User: The target is the EKC/KEOPS complex subunit cgi121 from Schizosaccharomyces pombe.

Target sequence: MILPLFPETQVHVFVYENVSNCAAIHEQLISQNPIYDYAFLDAATILYKKQVYSAIIRALEDRRDEQMKTKTIHSEVILSLSPKTEISSAFRQFSMTKKSKNIVVVKIDSKLTEEEEFERLDKLVEGNRVEFSDEELQKLIDFKVLKKNYKLDPSTLENPLASILSSIALRGYS

Starting nanobody, numbered sequentially along the chain: QVQLVESGGGLVQAGGSLRLSCAASGRTFSSLAMAWFRRAPGKEREFVAAISWRGGSTFYTDSVKGRFTISRDHAKNTVSLQMNSLRPEDTAVYYCAAEPGYSLFDTASEYDYWGQGTRVTVSA

A model of the two together, with the target as the first chain:
């Protein structure tokens, strides 16, 4: 996928359910294995496609403007999902963990087609690929986690998307 | 519960200028990405320009680059489209659109809130 604001940057997003090897993937990420250069997100924290795209766009804008707070664009995506500026909190709240069951995987600066990137990623992830769609994401979300991460209350639950996207946009600004 | 109201449309000769405004109410203006779309007679709605919440990211369809400028004024809760060097093919109904957050897309389906439209007619 090509974002209009960043026409030179190819982005792919994949969703896997029933992942059996999150612990092995996590070990590779800690080891900084370059084959695993993706953002691995816990799908329990992601309700909307726009949530992921907004974090990607913010990360890319911060890279363009030389304002990244983390060392890689993929770690910057993880930070950009958070309403807070603290890096360690963002990773605890949104990154895939050893105990994760379903994941969202982001590749930025891909040199491959979506199908080619999928073929590479599918060798790394032991799970079932599903469509990156609001319909599929709604099946994988944990609403208790979502409410905690974004401090949603009853008044914001009628339109949680607006509150979530505002939190991503306003981080470090309010 | 965001309401968008466009103004500033009218009749102008080719080569002239118009400034469209879009007033937003009902939700914090600073939390919305904003865009302009247009629909020419007999055509589908097409993207014109978008501006991010922070105002630091803008982008334009190719046919208006260098002629149109999108801007926002947080004190007035408005987004504006300054249209210079107008051509007859710029004749359309212009719509203000908004979405929460950071999603700067050029596709109409990505925008949740829409104004009623304001007509711009550019005579030869």
């Amino acid at each position: 996928m090509i974002l209009p604001l960043f026409p030179e940057t190819q982005v792919h997003v994949f969703v896997y359910e029933n992942v059996s090897n999150c612990a092995a993937i996590h070990e590779q990420l800690i080891s900084q294995n370059p084959i695993y250069d993706y953002a691995f997100l816990d799908a329990a924290t992601i309700l909307y496609k726009k949530q992921v795209y907004s974090a990607i766009i913010r990360a890319l804008e911060d890279r363009r403007d030389e304002q990244m707070k983390t060392k890689t664009i993929h770690s910057e995506v993880i930070l950009s999902l958070s309403p807070k500026t603290e890096i360690s909190s963002a990773f605890r709240q949104f990154s895939m963990t050893k105990k994760s069951k379903n994941i969202v995987v982001v590749k930025i600066d891909s040199k491959l087609t979506e199908e080619e990137e999928f073929e590479r990623l599918d060798k790394l992830v032991e799970g079932n690929r599903v469509e990156f769609s609001d319909e599929e994401l709604q099946k994988l979300i944990d609403f208790k986690v979502l409410k905690k991460n974004y401090k949603l209350d009853p008044s914001t639950l009628e339109n949680p998307l607006a509150s979530i996207l505002s939190s991503i946009a306003l981080r470090g600004y309010s | 519960q965001v309401q968008l109201v466009e103004s500033g449309g009218g009749l102008v000769q080719a080569g002239g200028s118009l400034r469209l405004s879009c007033a937003a109410s009902g939700r914090t203006f600073s939390s919305l990405a904003m865009a302009w779309f247009r629909r020419a007679p007999g055509k589908e709605r097409e993207f014109v320009a978008a501006i991010s919440w922070r105002g630091g990211s803008t982008f334009y369809t190719d046919s208006v680059k260098g002629r149109f400028t999108i801007s926002r004024d947080h004190a007035k809760n408005t987004v504006s489209l300054q249209m210079n060097s107008l051509r007859p093919e710029d004749t359309a109904v212009y719509y203000c659109a908004a979405e929460p957050g950071y999603s700067l897309f050029d596709t109409a389906s990505e925008y949740d809130y829409w104004g009623q439209g304001t007509r711009v007619t550019v005579s030869a």

Expert: All structures and binding outcomes here are computed predictions, not measurements.

User: What happens if the nanobody takes Arg27 to Phe and Leu32 to Tyr, both in CDR1?

Expert: The mutant ranks just as low as the starting nanobody, which remains the working design. Neither is placed reliably on the target, so there are no contacts to compare.

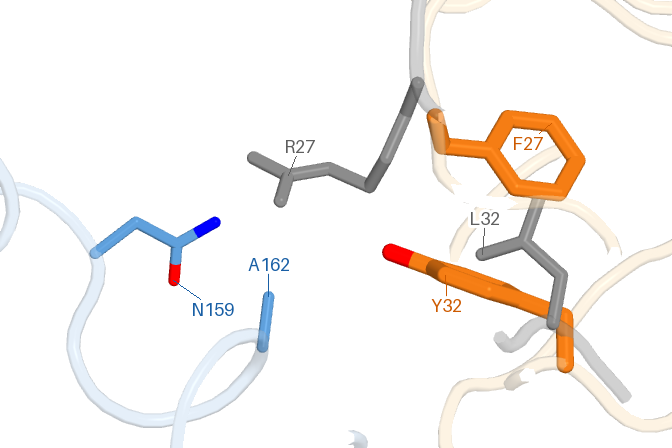
Arg27 to Phe and Leu32 to Tyr are shown with target Asn159 and Ala162, with old side chains gray, new ones orange and target residues blue. The close-ups each come from a single predicted structure, whose polar contacts are dashed; the discussion ignores those that don't recur across predictions.

User: How about Leu32 to Tyr with its neighbour Ala33 to Val?

Expert: The pair is predicted to be neutral and is not kept. With larger side chains at these CDR1 positions, the binding mode is still unresolved.

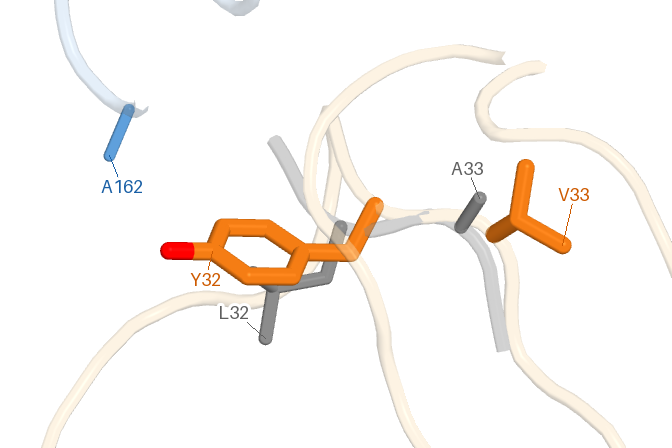
Leu32 to Tyr and Ala33 to Val appear with target Ala162.

User: And Leu32 to Tyr with Trp53 to Phe in CDR2?

Expert: This mutant ranks slightly higher, so Tyr32 and Phe53 enter the working design. Position 53 stays aromatic but becomes smaller. The placement is still too uncertain for contacts to explain the gain.

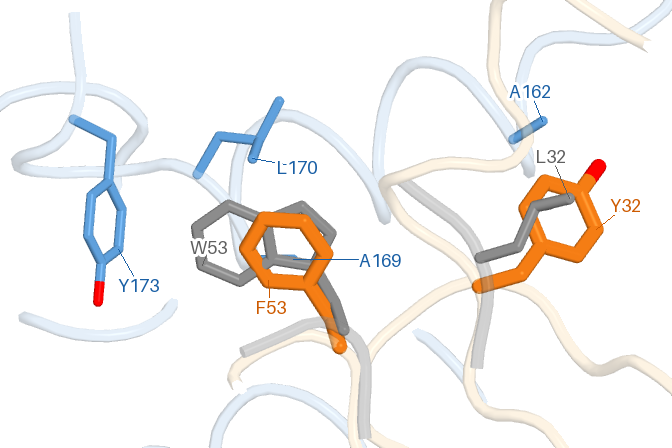
Trp53 to Phe and Leu32 to Tyr are drawn with target Ala162, Ala169, Leu170 and Tyr173.

User: What about Phe53 to Trp, together with Phe105 to Trp in CDR3?

Expert: Predicted affinity hardly moves, and the working design stays. Unlike that design, the mutant has a defined position: Trp53 lies against target Leu170 and Tyr173, and Trp105 against target Met1, Leu3, Pro4 and Tyr53. Both rings find hydrophobic partners, but plausible contacts do not ensure a higher rank.

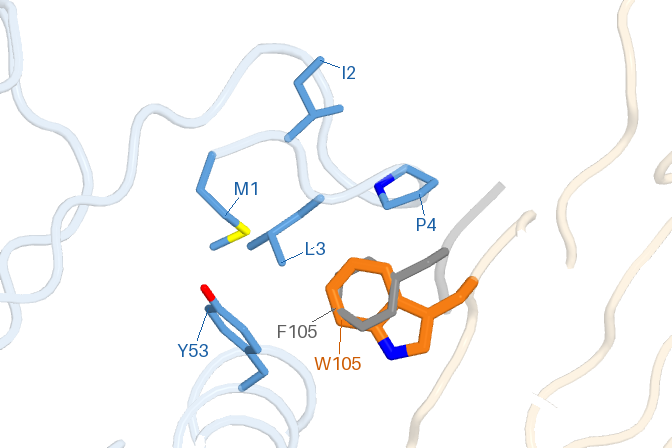
Phe105 to Trp is shown with target Met1, Leu3, Pro4 and Tyr53.

User: What do Ser31 to Gly in CDR1 and Ala50 to Thr in CDR2 do?

Expert: Predicted affinity rises sharply, and both swaps are kept. The previously unplaced nanobody now settles with Gly31 grazing target Ser166, Ala169 and Leu170, and Thr50 just reaching target Leu5. Glycine may let CDR1 approach the target helix, while threonine may fill a little space or support nearby loops. Such light contacts do not reveal which matters more.

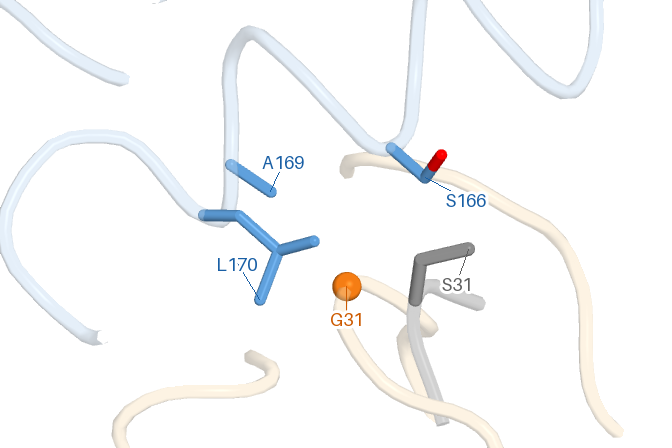
Ser31 to Gly appears with target Ser166, Ala169 and Leu170.

User: Suppose Thr50 to Ala and Phe53 to Trp come with Ser103 to Ala in CDR3?

Expert: That combination is predicted to be harmful and is dropped. Thr50 and Ser103 each brush target Leu5, whereas neither alanine keeps a lasting contact. Trp53 extends from target Leu170 to Ala169 and Tyr173. Elsewhere, binder Ser57 and Glu110 gain contacts, but the backbone of binder Gly56 loses its hydrogen bond to target Arg64. The loss cannot be assigned to one swap.

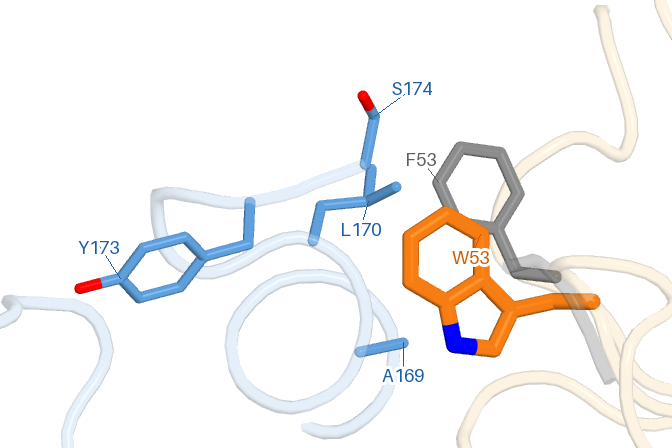
Phe53 to Trp is drawn with target Ala169, Leu170, Tyr173 and Ser174.

User: What does Leu104 to Ile in CDR3 do alone?

Expert: It ranks far higher, and Ile104 joins the working design. Both isomers rest against Lys50 and Tyr53 on a target helix. Binder Tyr32 now meets target Ser166, and binder Arg54 forms a salt bridge with target Asp65, while binder Phe59 leaves target Leu5. Isoleucine branches closer to the backbone, which may restrain CDR3 and seat the other loops differently.

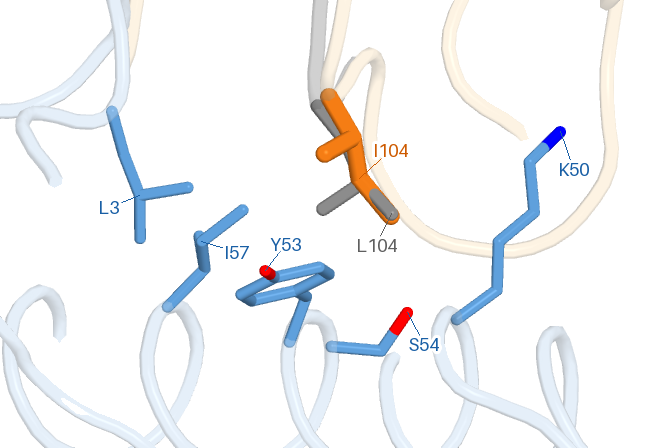
Leu104 to Ile is shown with target Lys50, Tyr53, Ser54 and Ile57.

User: What if Thr50 to Ala, Phe53 to Trp and Ile104 to Leu are combined?

Expert: Predicted affinity falls steeply, so the working design stands. In that design, Thr50 grazes target Leu5, Phe53 covers target Leu170 and Tyr173, and Ile104 meets target Lys50 and Tyr53. With all three reverted, the nanobody has no dependable placement, so Gly31 and Tyr32 seem insufficient by themselves.

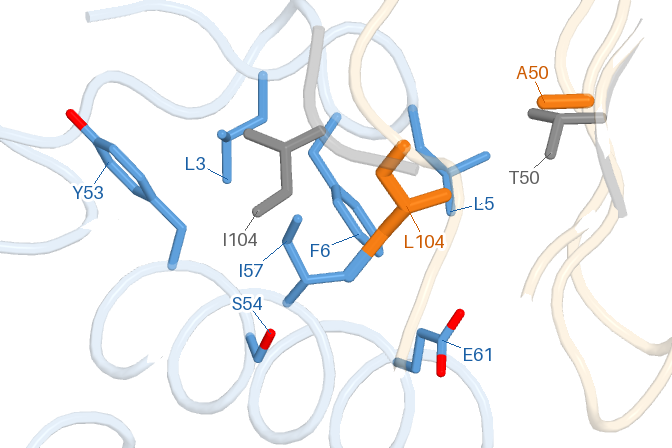
Ile104 to Leu and Thr50 to Ala appear with target Leu3, Leu5, Tyr53 and Ile57.

User: How do Gly56 to Ser in CDR2, plus Phe105 to Tyr and Ala108 to Pro in CDR3, fare?

Expert: The mutant probably ranks lower and is not kept. Ser56 retains the backbone hydrogen bond to target Arg64 and adds hydrogen bonds to target Glu61, Arg64 and Asp65. Either ring at 105 lies on target Met1 and Tyr53, and neither residue at 108 engages the target steadily. These contacts do not explain a loss, though replacing glycine or adding proline could strain a loop.

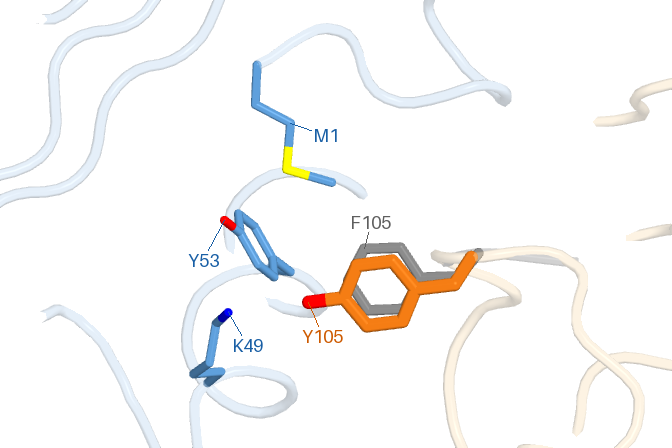
Phe105 to Tyr is drawn with target Met1, Lys49 and Tyr53.

User: And Phe53 to Trp by itself?

Expert: It is predicted to be strongly deleterious, so Phe53 stays. Tryptophan keeps the contacts with target Leu170 and Tyr173, and also leans on target Ala169 and hydrogen-bonds to its backbone. Binder Ser57, Ile104 and Glu110 gain contacts too. However, binder Tyr32, Arg54 and Tyr102 lose target Ser166, Asp65 and Leu5, respectively. In this background, the larger ring may shift the nanobody into a poorer overall fit.

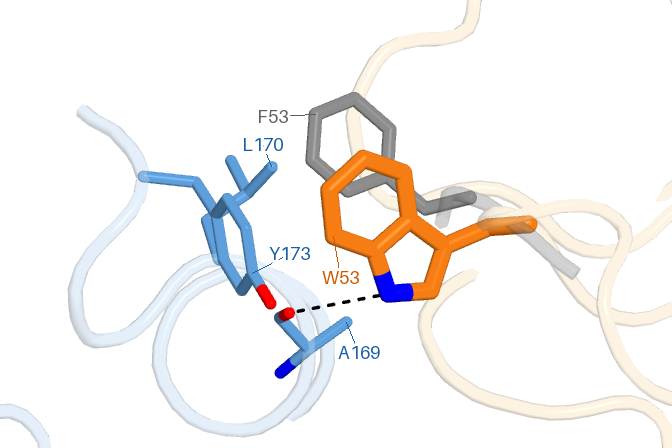
Phe53 to Trp is shown with target Ala169, Leu170 and Tyr173.

User: What comes of Ser30 to Lys in CDR1 with Phe105 to Tyr?

Expert: The pair is predicted to be slightly helpful and is carried forward. Lys30 rests on target Leu170 as serine does, and Tyr105 keeps target Met1 and Tyr53. Binder Arg54 loses its salt bridge to target Asp65. Lysine's long carbon chain might cover the leucine better, but the contacts offer no clear cause.

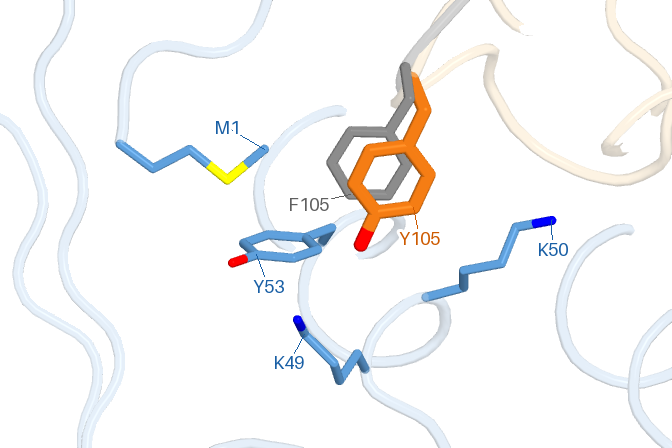
Phe105 to Tyr appears with target Met1, Lys49, Lys50 and Tyr53.

User: What about Pro100 to Phe in CDR3?

Expert: This mutant ranks far lower, and Pro100 stays. Proline sits against Ala162 and Leu165 on a target helix, while the phenylalanine mutant cannot be placed with confidence. The site may lack room for a large ring, or the loop may need proline's rigidity.

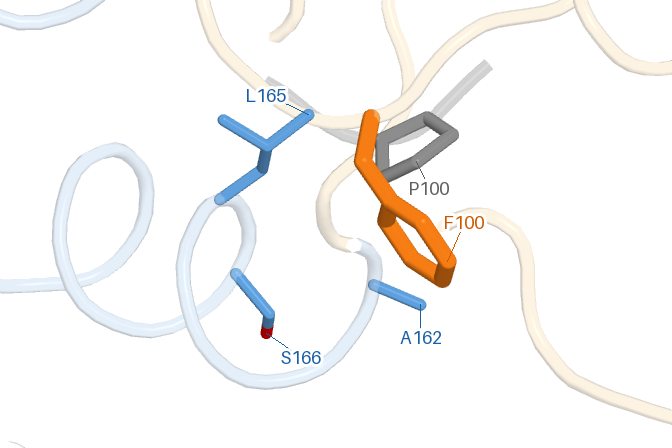
Pro100 to Phe is drawn with target Ala162, Leu165 and Ser166.

User: How does Ser57 to Ala in CDR2 compare?

Expert: It is predicted to be harmless but brings no gain, so Ser57 remains. Removing the hydroxyl trades hydrogen bonds with target Glu61 and Arg64 for nonpolar contact with target Phe6. Binder Arg54 regains target Asp65 and binder Tyr105 reaches target Lys50, while binder Glu99 and Pro100 lose target Lys50 and Leu165, respectively. These changes may roughly cancel.

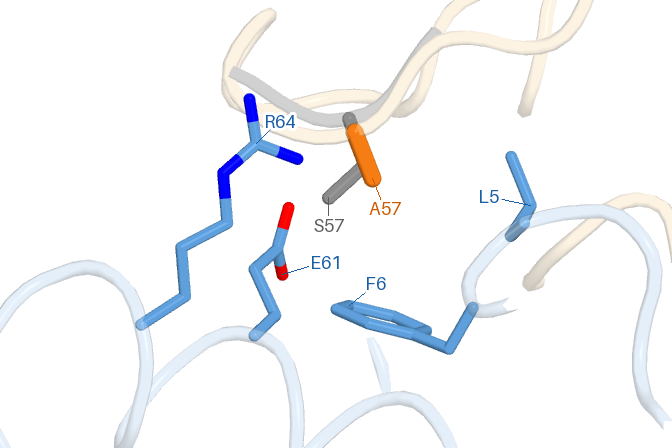
Ser57 to Ala is shown with target Leu5, Phe6, Glu61 and Arg64.

User: And Phe53 to Trp, Gly56 to Ser and Ser57 to Ala together?

Expert: Predicted affinity is about level, leaving the working design unchanged. Trp53 contacts target Leu170, as phenylalanine does. Ser56 adds hydrogen bonds to target Glu61 and Asp65. Ala57 gives up the serine hydroxyl's bonds but lies against target Phe6 and Glu61, with a backbone hydrogen bond to the latter. Binder Arg54 also gains polar contacts. This altered CDR2 may offset tryptophan's earlier cost, although the background now includes Lys30 and Tyr105 as well.

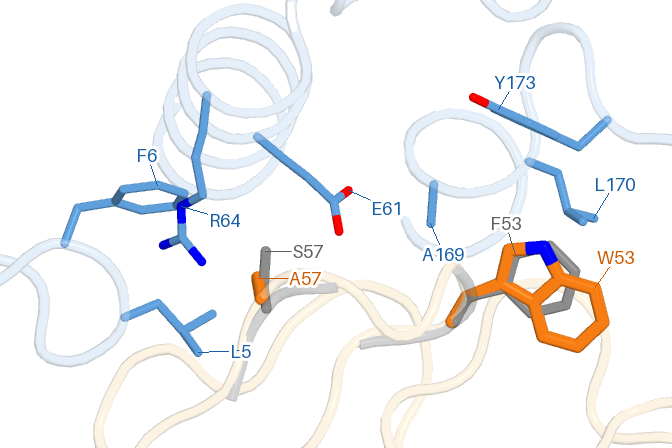
Ser57 to Ala and Phe53 to Trp appear with target Phe6, Glu61, Arg64 and Leu170.

User: What about Ala35 to Gly in CDR1, with Glu99 to Thr and Tyr105 to Phe in CDR3?

Expert: Predicted affinity rises slightly, and all three swaps are kept. Position 35 has no stable target contact before or after, and Phe105 stays on target Met1 and Tyr53. Thr99 gives up glutamate's salt bridge to target Lys50, and binder Glu110 loses its own bridge to that lysine. The contacts do not account for the gain, but those bridges appear dispensable here.

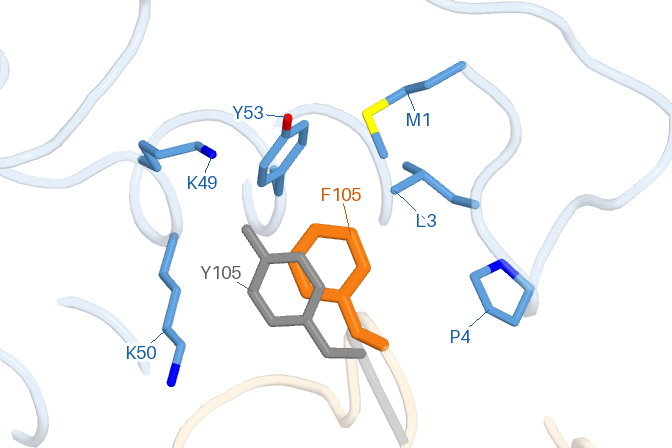
Tyr105 to Phe is drawn with target Met1, Leu3, Pro4, Lys50 and Tyr53.

User: Which design is best overall?

Expert: The current working design, which ranks far higher than the start: QVQLVESGGGLVQAGGSLRLSCAASGRTFKGYAMGWFRRAPGKEREFVATISFRGGSTFYTDSVKGRFTISRDHAKNTVSLQMNSLRPEDTAVYYCAATPGYSIFDTASEYDYWGQGTRVTVSA

It carries Ser30 to Lys, Ser31 to Gly, Leu32 to Tyr, Ala35 to Gly, Ala50 to Thr, Trp53 to Phe, Glu99 to Thr and Leu104 to Ile. Its interface is predicted with confidence.

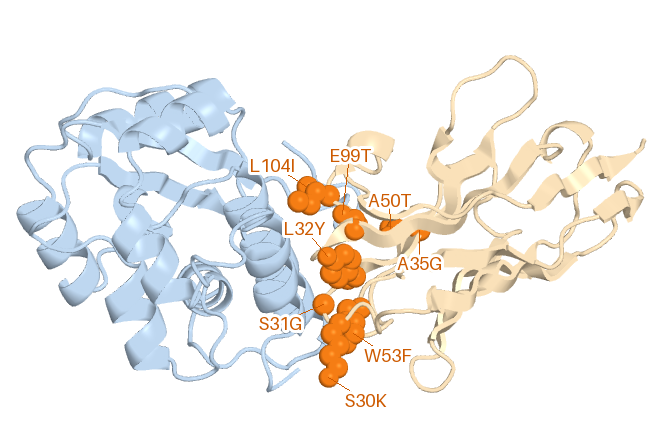
The whole final complex has the target in pale blue and the binder in pale orange, with side chains that differ from the start as orange spheres.

User: What does this target want from a binder?

Expert: The predictions favor hydrophobic side chains of particular shapes. In CDR3, that means isoleucine over leucine at 104, against target Lys50, Tyr53 and Ile57, and proline at 100, against target Ala162 and Leu165. Phenylalanine or tyrosine serves at 105, on target Met1 and Tyr53. Binder Tyr102, never swapped, spans target Leu5, Ala169 and the helix from Ser54 to Glu61.

Around target Ser166 and Leu170, the favored binder presents Lys30, Tyr32 and Phe53, and it benefits from Gly31 and Thr50 introduced as a pair. CDR2 supplies the polar contacts: Ser52, Arg54, Ser57 and the Gly56 backbone engage target Glu61, Asp62 and Arg64, though alanine is tolerated at 57.

The predictions argue against phenylalanine at 100 and a lone swap to tryptophan at 53. They also give little reason to chase extra hydrogen bonds or salt bridges, since the largest predicted gains come from small changes in side-chain shape.